# A minibinder against a DUF4912 domain-containing protein

The target is a DUF4912 domain-containing protein from an Elusimicrobiota bacterium.

Target sequence: MGELTTGAVETGQEKLKSLETDSLVMLARNPASVFVFWQFNPHKAAAFRDGSYAPEIKIRLFYAEDKTPAGEAAFAWDSLKAYLKPPLEGRVYFAALYGVKPDGACEKLLDSNSVTLPVSSPLAAGSTYSSAEFMKKALP

Starting binder: MKKKRKGRSWLDFIMEQYLEALKDEDPRIVMKAALELMDDMEKEYDNEAARRILKELKEILKKR

All structures and outcomes described here are model predictions, and none has been measured in an experiment.

## Acidic side chains on the first two helices

The first candidate, p.Glu44Asp, is predicted to bind the target about as tightly as the starting binder. Glu44, on the binder's second helix, forms a salt bridge with the target's Arg29. Aspartate keeps the charge but is one methylene shorter, and it finds no lasting partner as the binder shifts position. The salt bridge therefore seems dispensable. The starting sequence remains the working design.

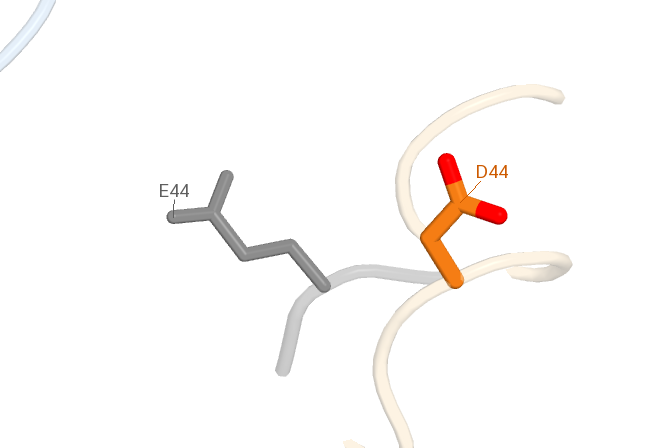
The p.Glu44Asp site, with the old binder laid onto the new pose, shows the old side chain in gray and the new in orange; target residues, blue in close-ups, are too distant to be drawn here. Dashes in these pictures mark polar contacts in a single prediction; the description keeps to bonds found in a majority of the models.

With p.Asp12Glu, the binder appears in the model to bind more tightly. Neither side chain at this first-helix position holds a steady contact with the target, so there is no local explanation. The binder does move, bringing its Val30 against the target's Val25 and its Glu36 against the target's Lys81, and the benefit may come from there. Glu12 enters the working design.

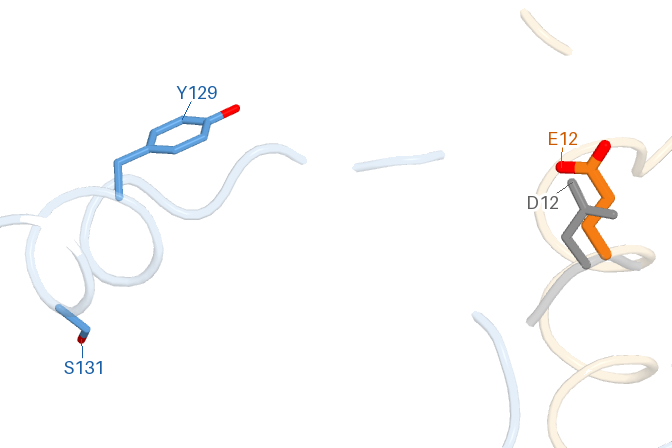
The p.Asp12Glu replacement is shown with target residues Tyr129 and Ser131.

## The second helix at the target's Phe35

Following p.Leu37Val, predicted binding is essentially unaltered. The binder's Leu37 sits among the target's Leu27, Arg29, Phe35 and Tyr83. The shorter valine still reaches Arg29 and Phe35 but lets go of Leu27 and Tyr83. Meanwhile the binder resettles, its Ile14 meeting the target's Asn30 and its Glu16 the target's Phe134, which may make up the difference. The working design keeps leucine.

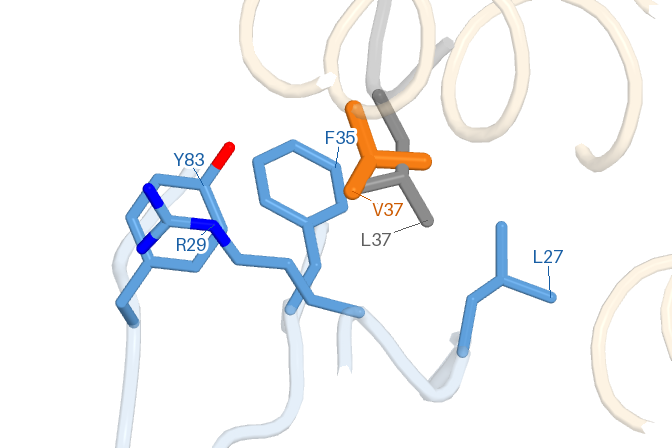
Target residues Leu27, Arg29, Phe35 and Tyr83 are drawn with p.Leu37Val, the old binder laid onto the new pose.

When it comes to p.Glu36Ile, modelled binding gets better. The binder's Glu36 lies against the target's Phe35 and forms a salt bridge with its Lys81. Isoleucine gives up the lysine and, with some movement of the binder, rests on both Phe35 and Phe37 of the target. A branched hydrocarbon probably suits this aromatic surface better than a carboxylate, which is costly to strip of water. Ile36 is carried forward.

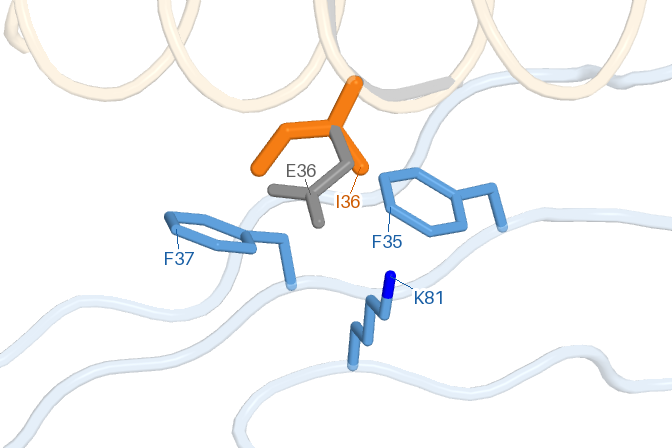
The p.Glu36Ile replacement appears with target residues Phe35, Phe37 and Lys81, the old binder superposed on the new pose.

## Along the target's strands

Predicted binding after the paired replacements p.Gln17His and p.Ala34Val deteriorates. Gln17, on the binder's first helix, lies against the target's Thr116 and hydrogen-bonds to its backbone, whereas histidine only grazes that residue. On the second helix, valine makes fuller contact with the target's Leu27 than alanine does. The binder also shifts, picking up contacts with the target's Leu19, Ser131 and Phe134, while its Ile29 leaves the target's Phe37 and its Val30 leaves the target's Val25. The lost backbone bond is a plausible cause, although the two replacements cannot be judged separately. Neither is kept.

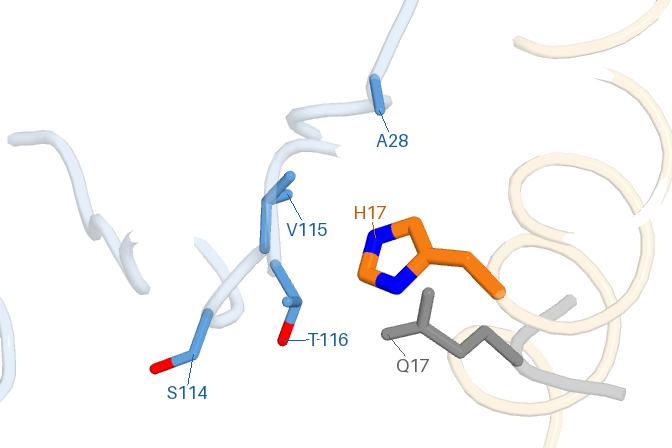
The p.Gln17His replacement is shown with target residues Ala28, Ser114, Val115 and Thr116.

The candidate combining p.Ile29Lys and p.Tyr45Phe is expected to be less able to bind the target. Ile29, early in the binder's second helix, covers the target's Val25 and Phe37. Lysine turns to more polar target residues, touching Ser23 and hydrogen-bonding to Thr21 and the backbone of Asp22. In the loop after that helix, the binder's Tyr45 brushes the target's Arg29 and Asn30, and phenylalanine loses even that. The binder moves, and a new salt bridge from its Asp40 to the target's Lys81 evidently does not compensate. Either the added charge or the missing hydroxyl could be responsible, and both replacements are dropped.

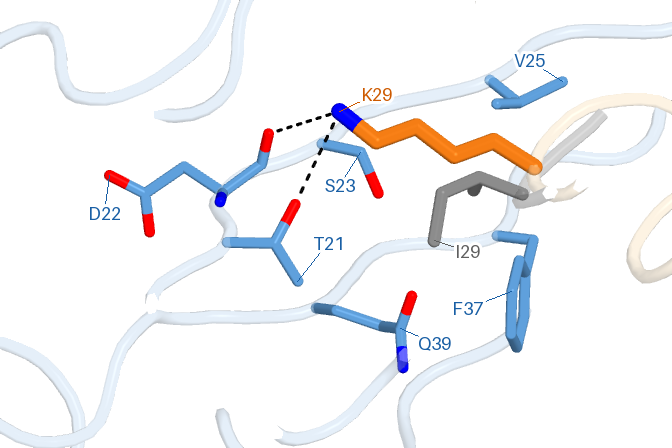
The view of p.Ile29Lys includes target residues Thr21, Asp22, Ser23, Val25 and Phe37.

## The third helix and the target's Leu123

The p.Ala50Ile candidate is predicted to bind more tightly than the working design. Ala50, on the binder's third helix, has no regular contact with the target, but isoleucine reaches Leu123 in a target loop. As the binder adjusts, its Trp10 also meets Leu123 and makes a backbone hydrogen bond to the target's Ser121, and its Ser9 settles against the target's Ala124. The binder's Ile14 loses touch with the target's Arg29. The larger side chain seems to help gather a hydrophobic cluster around the loop leucine. Ile50 joins the working design.

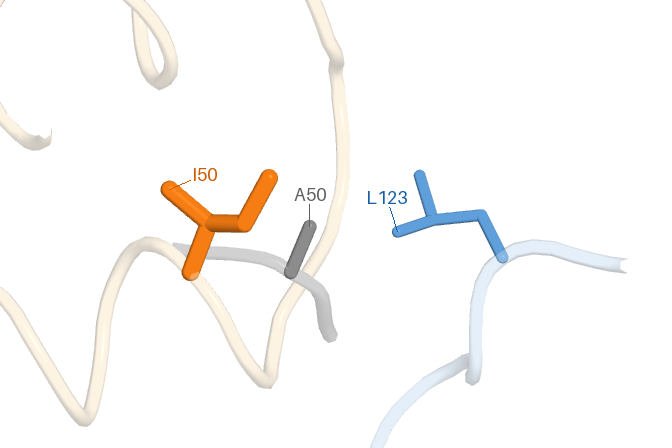
Target residue Leu123 is drawn with p.Ala50Ile, the old binder laid onto the new pose.

## The target-facing sides of the first and second helices

With p.Leu37Asn, the binder appears in the prediction to hold the target less tightly. Asparagine keeps the contact with the target's Phe35 and adds a hydrogen bond to the backbone of its Ala28, but gives up the target's Leu27, Arg29 and Tyr83. The binder's Asp40 now leans on that tyrosine. Since the smaller valine is tolerated in an earlier candidate, the likely trouble is a polar amide in a largely nonpolar site. Leu37 stays.

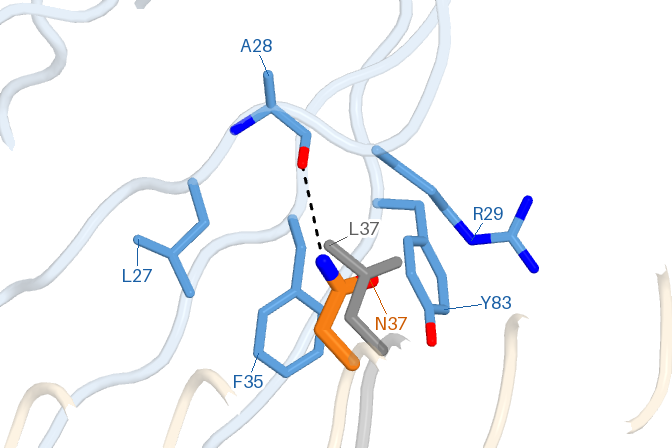
The p.Leu37Asn replacement is shown among target residues Leu27, Ala28, Arg29, Phe35 and Tyr83.

Following p.Glu12Asp, which restores the starting residue, computed binding is about the same. The binder's Glu12 only skims the target's Ser127 and Tyr129, while aspartate lies against Ser127 and hydrogen-bonds to it. Glutamate's earlier advantage does not show here, perhaps because it depends on a sequence context that has since changed. The working design retains Glu12.

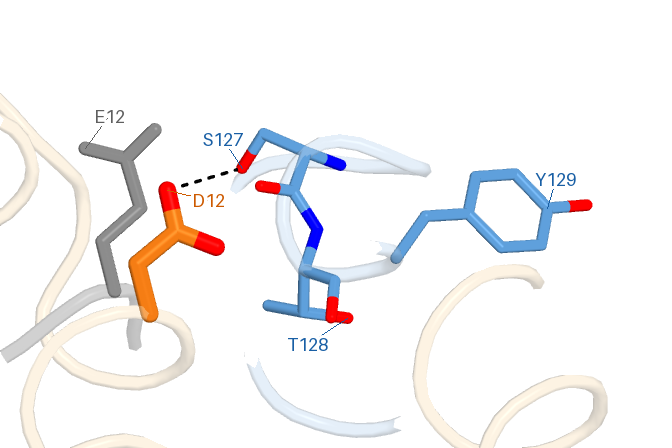
Target residues Ser127, Thr128 and Tyr129 accompany p.Glu12Asp.

As for p.Ile14Gly together with p.Ala34Asp, predicted binding gets far worse. Ile14, on the binder's first helix, fits against the target's Ala28 and Pro118. Glycine removes those contacts and is also a poor helix former. Aspartate at binder position 34 gains a hydrogen bond to the target's Ser131, but presses a charge against the target's Leu27, which alanine scarcely reaches. The binder shifts, and despite some new contacts elsewhere, its Ser9, Leu11 and Gln17 lose their packing against the target's Ala124, Leu123 and Thr116, respectively. Both replacements could reasonably do harm, and neither is carried forward.

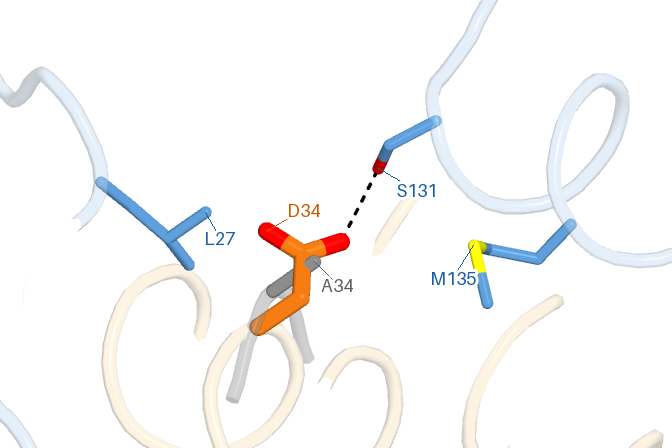
The p.Ala34Asp replacement is shown with target residues Leu27, Ser131 and Met135.

Modelled binding after p.Ile29Gln remains comparable. Binder position 29 trades a nonpolar contact with the target's Phe37 for a hydrogen bond to the target's Ser23, and the binder's Ala33 gains contact with the target's Phe35. The position apparently accepts a neutral polar residue, so losing isoleucine is unlikely to explain the earlier lysine-containing candidate by itself. Ile29 is retained.

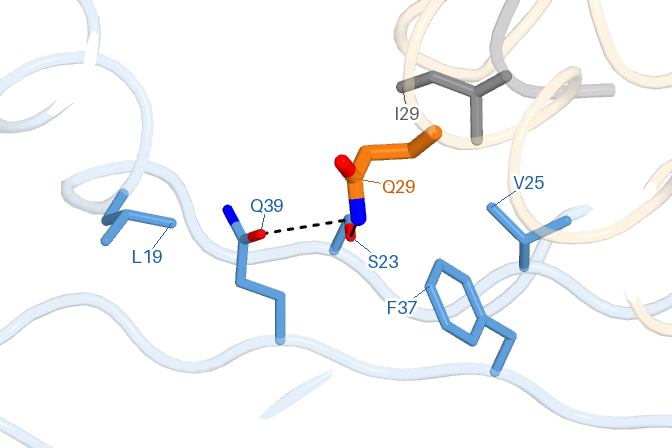
The view of p.Ile29Gln includes target residues Leu19, Ser23, Val25, Phe37 and Gln39.

The p.Leu37Phe replacement is expected to leave the binder much less able to bind. The ring still meets the target's Arg29, Phe35 and Tyr83 but misses its Leu27, and the binder's Met41 comes away from Arg29. These are modest changes for so large a drop. Taken with valine and asparagine, the result suggests a site suited to a compact aliphatic group, where a rigid ring fits badly. The working design again keeps Leu37.

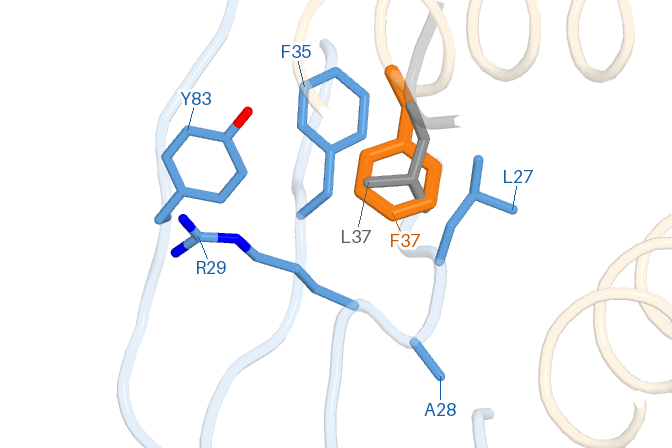
Target residues Leu27, Ala28, Arg29, Phe35 and Tyr83 are drawn around p.Leu37Phe.

The p.Leu11Asp candidate is predicted to bind far less tightly than the working design. Leu11, near the start of the binder's first helix, rests on the target's Leu123, and aspartate makes no lasting contact. The loss spreads as the binder moves: its Ser9 leaves the target's Ala124, and its Trp10 loses both the target's Pro31 and the backbone hydrogen bond to the target's Ser121. The contact between the leucines probably helps hold this whole stretch against the target loop. Leu11 stays.

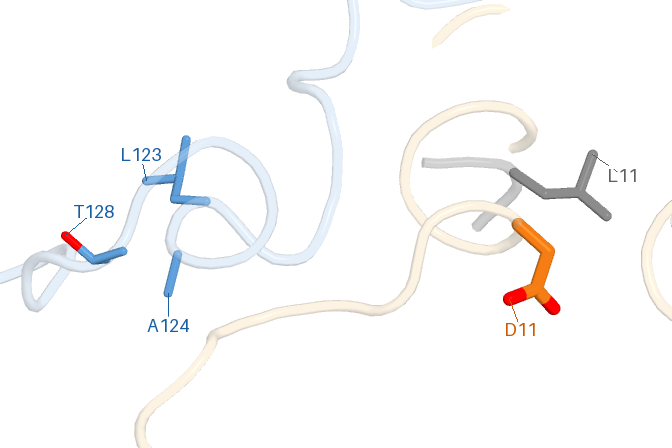
The p.Leu11Asp replacement appears with target residues Leu123, Ala124 and Thr128.

## Around the second helix

With p.Met31Phe and p.Glu44Gln, the binder appears in the model to bind more tightly. The binder's Met31 touches Met135 and Leu139 near the target's C terminus, and phenylalanine keeps Leu139 while exchanging Met135 for Ala138. At the other end of the binder's helix, Gln44 replaces the salt bridge to the target's Arg29 with a hydrogen bond. The ring may cover its hydrophobic patch better, and the charge at position 44 again looks unnecessary, but neither replacement is tested alone, so the gain belongs to the pair. Both enter the working design.

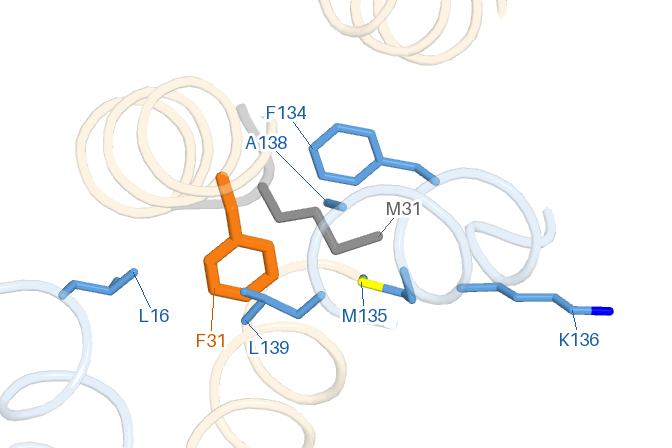
The p.Met31Phe replacement is shown with target residues including Phe134, Met135, Ala138 and Leu139.

Following p.Leu35Arg, predicted binding is sharply reduced. Neither leucine nor arginine at this binder position keeps in contact with the target, so direct contacts do not explain it. The binder shifts, and its Ser9 and Trp10 lose their hydrogen bonds to the target's Ser121–Leu123 stretch. One possibility is that Leu35 supports the arrangement of the binder's own helices and a long, charged side chain disturbs it. The replacement is discarded.

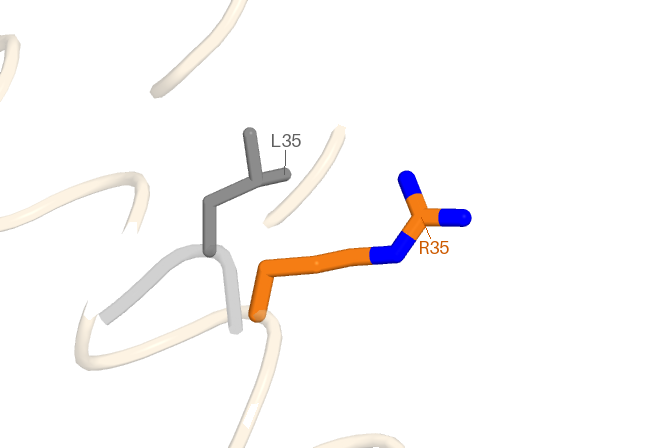
The p.Leu35Arg site is shown with the old binder laid onto the new pose and no target residue near enough to draw.

## The first helix and the target's backbone

When it comes to p.Gln17Glu, computed binding gets much worse. The amide of the binder's Gln17 can donate a hydrogen bond to the backbone of the target's Thr116, which a carboxylate of nearly the same shape cannot. The binder adopts a different pose altogether, with Glu17 against the target's Phe37 and salt-bridged to its Lys81. The histidine-containing candidate also loses the Thr116 bond, which supports the inference that this bond helps position the binder. Gln17 is kept.

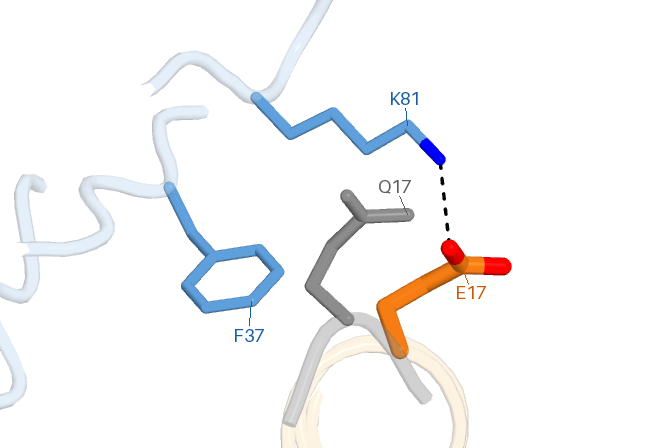
Target residues Phe37 and Lys81 are drawn with p.Gln17Glu, the old binder superposed on the new pose.

Predicted binding after p.Tyr18His deteriorates greatly. The binder's Tyr18 touches both Leu27 on a target strand and Phe134 on a target helix, and hydrogen-bonds to the backbone of the target's Ala28. Histidine preserves that bond and the Leu27 contact but falls short of Phe134. The binder slides, bringing its Ile14 onto the target's Arg29 and Asn30 and pulling its Ser9 off the target's Leu123 and Ala124. The larger, less polar tyrosine ring seems to matter beyond its hydrogen bond. Tyr18 stays.

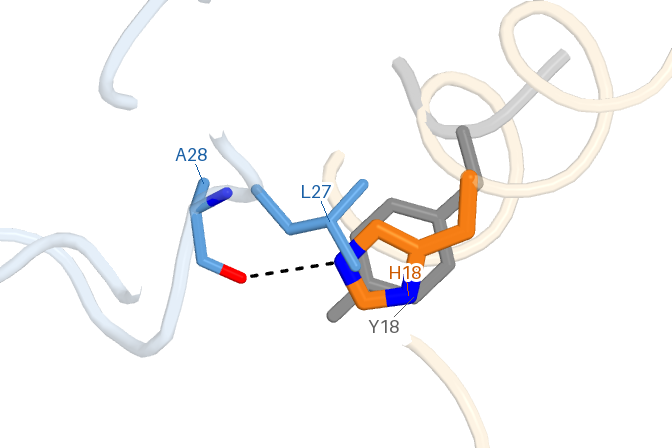
The p.Tyr18His replacement appears with target residues Leu27 and Ala28, the old binder laid onto the new pose.

## The whole interface

The best design overall carries p.Asp12Glu, p.Met31Phe, p.Glu36Ile, p.Glu44Gln and p.Ala50Ile. It is predicted to bind far better than the starting binder, and its interface is modelled with confidence.

Final binder: MKKKRKGRSWLEFIMEQYLEALKDEDPRIVFKAALILMDDMEKQYDNEAIRRILKELKEILKKR

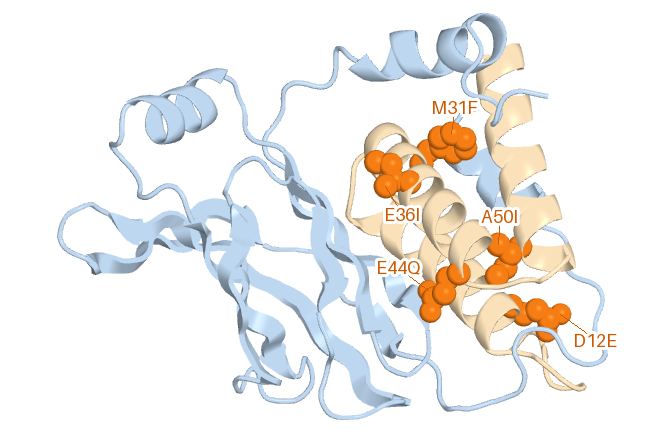
The final complex is shown with the target in pale blue, the binder in pale orange and the side chains that differ from the start as orange spheres.

The predictions favor a binder that covers the target's strands, its Leu123 loop and its C-terminal end with well-fitted nonpolar side chains. On the strands, that means isoleucine at binder position 36, against the target's Phe35 and Phe37, and a compact aliphatic residue at 37, where leucine or valine serves and asparagine or phenylalanine does not. Around the target's Leu123, they favor the binder's Leu11 and Ile50, alongside its Trp10. The binder's Phe31 meets the target's Ala138 and Leu139, though it is supported only in combination with Gln44.

On the binder's first helix, the predictions favor Gln17 and Tyr18, both hydrogen-bonded to the target's backbone, with the tyrosine also spanning the target's Leu27 and Phe134. Keeping the binder's Ile14 and a small Ala34 is prudent, although the evidence comes from paired replacements. Binder positions 12, 29 and 44 allow some latitude. The changes to avoid are an acid at 11 or 17, histidine at 18, a polar or aromatic residue at 37, and arginine at 35, even though that position lies off the interface. Across these models, a new hydrogen bond or salt bridge is no assurance of tighter binding, especially when it comes at the expense of nonpolar packing.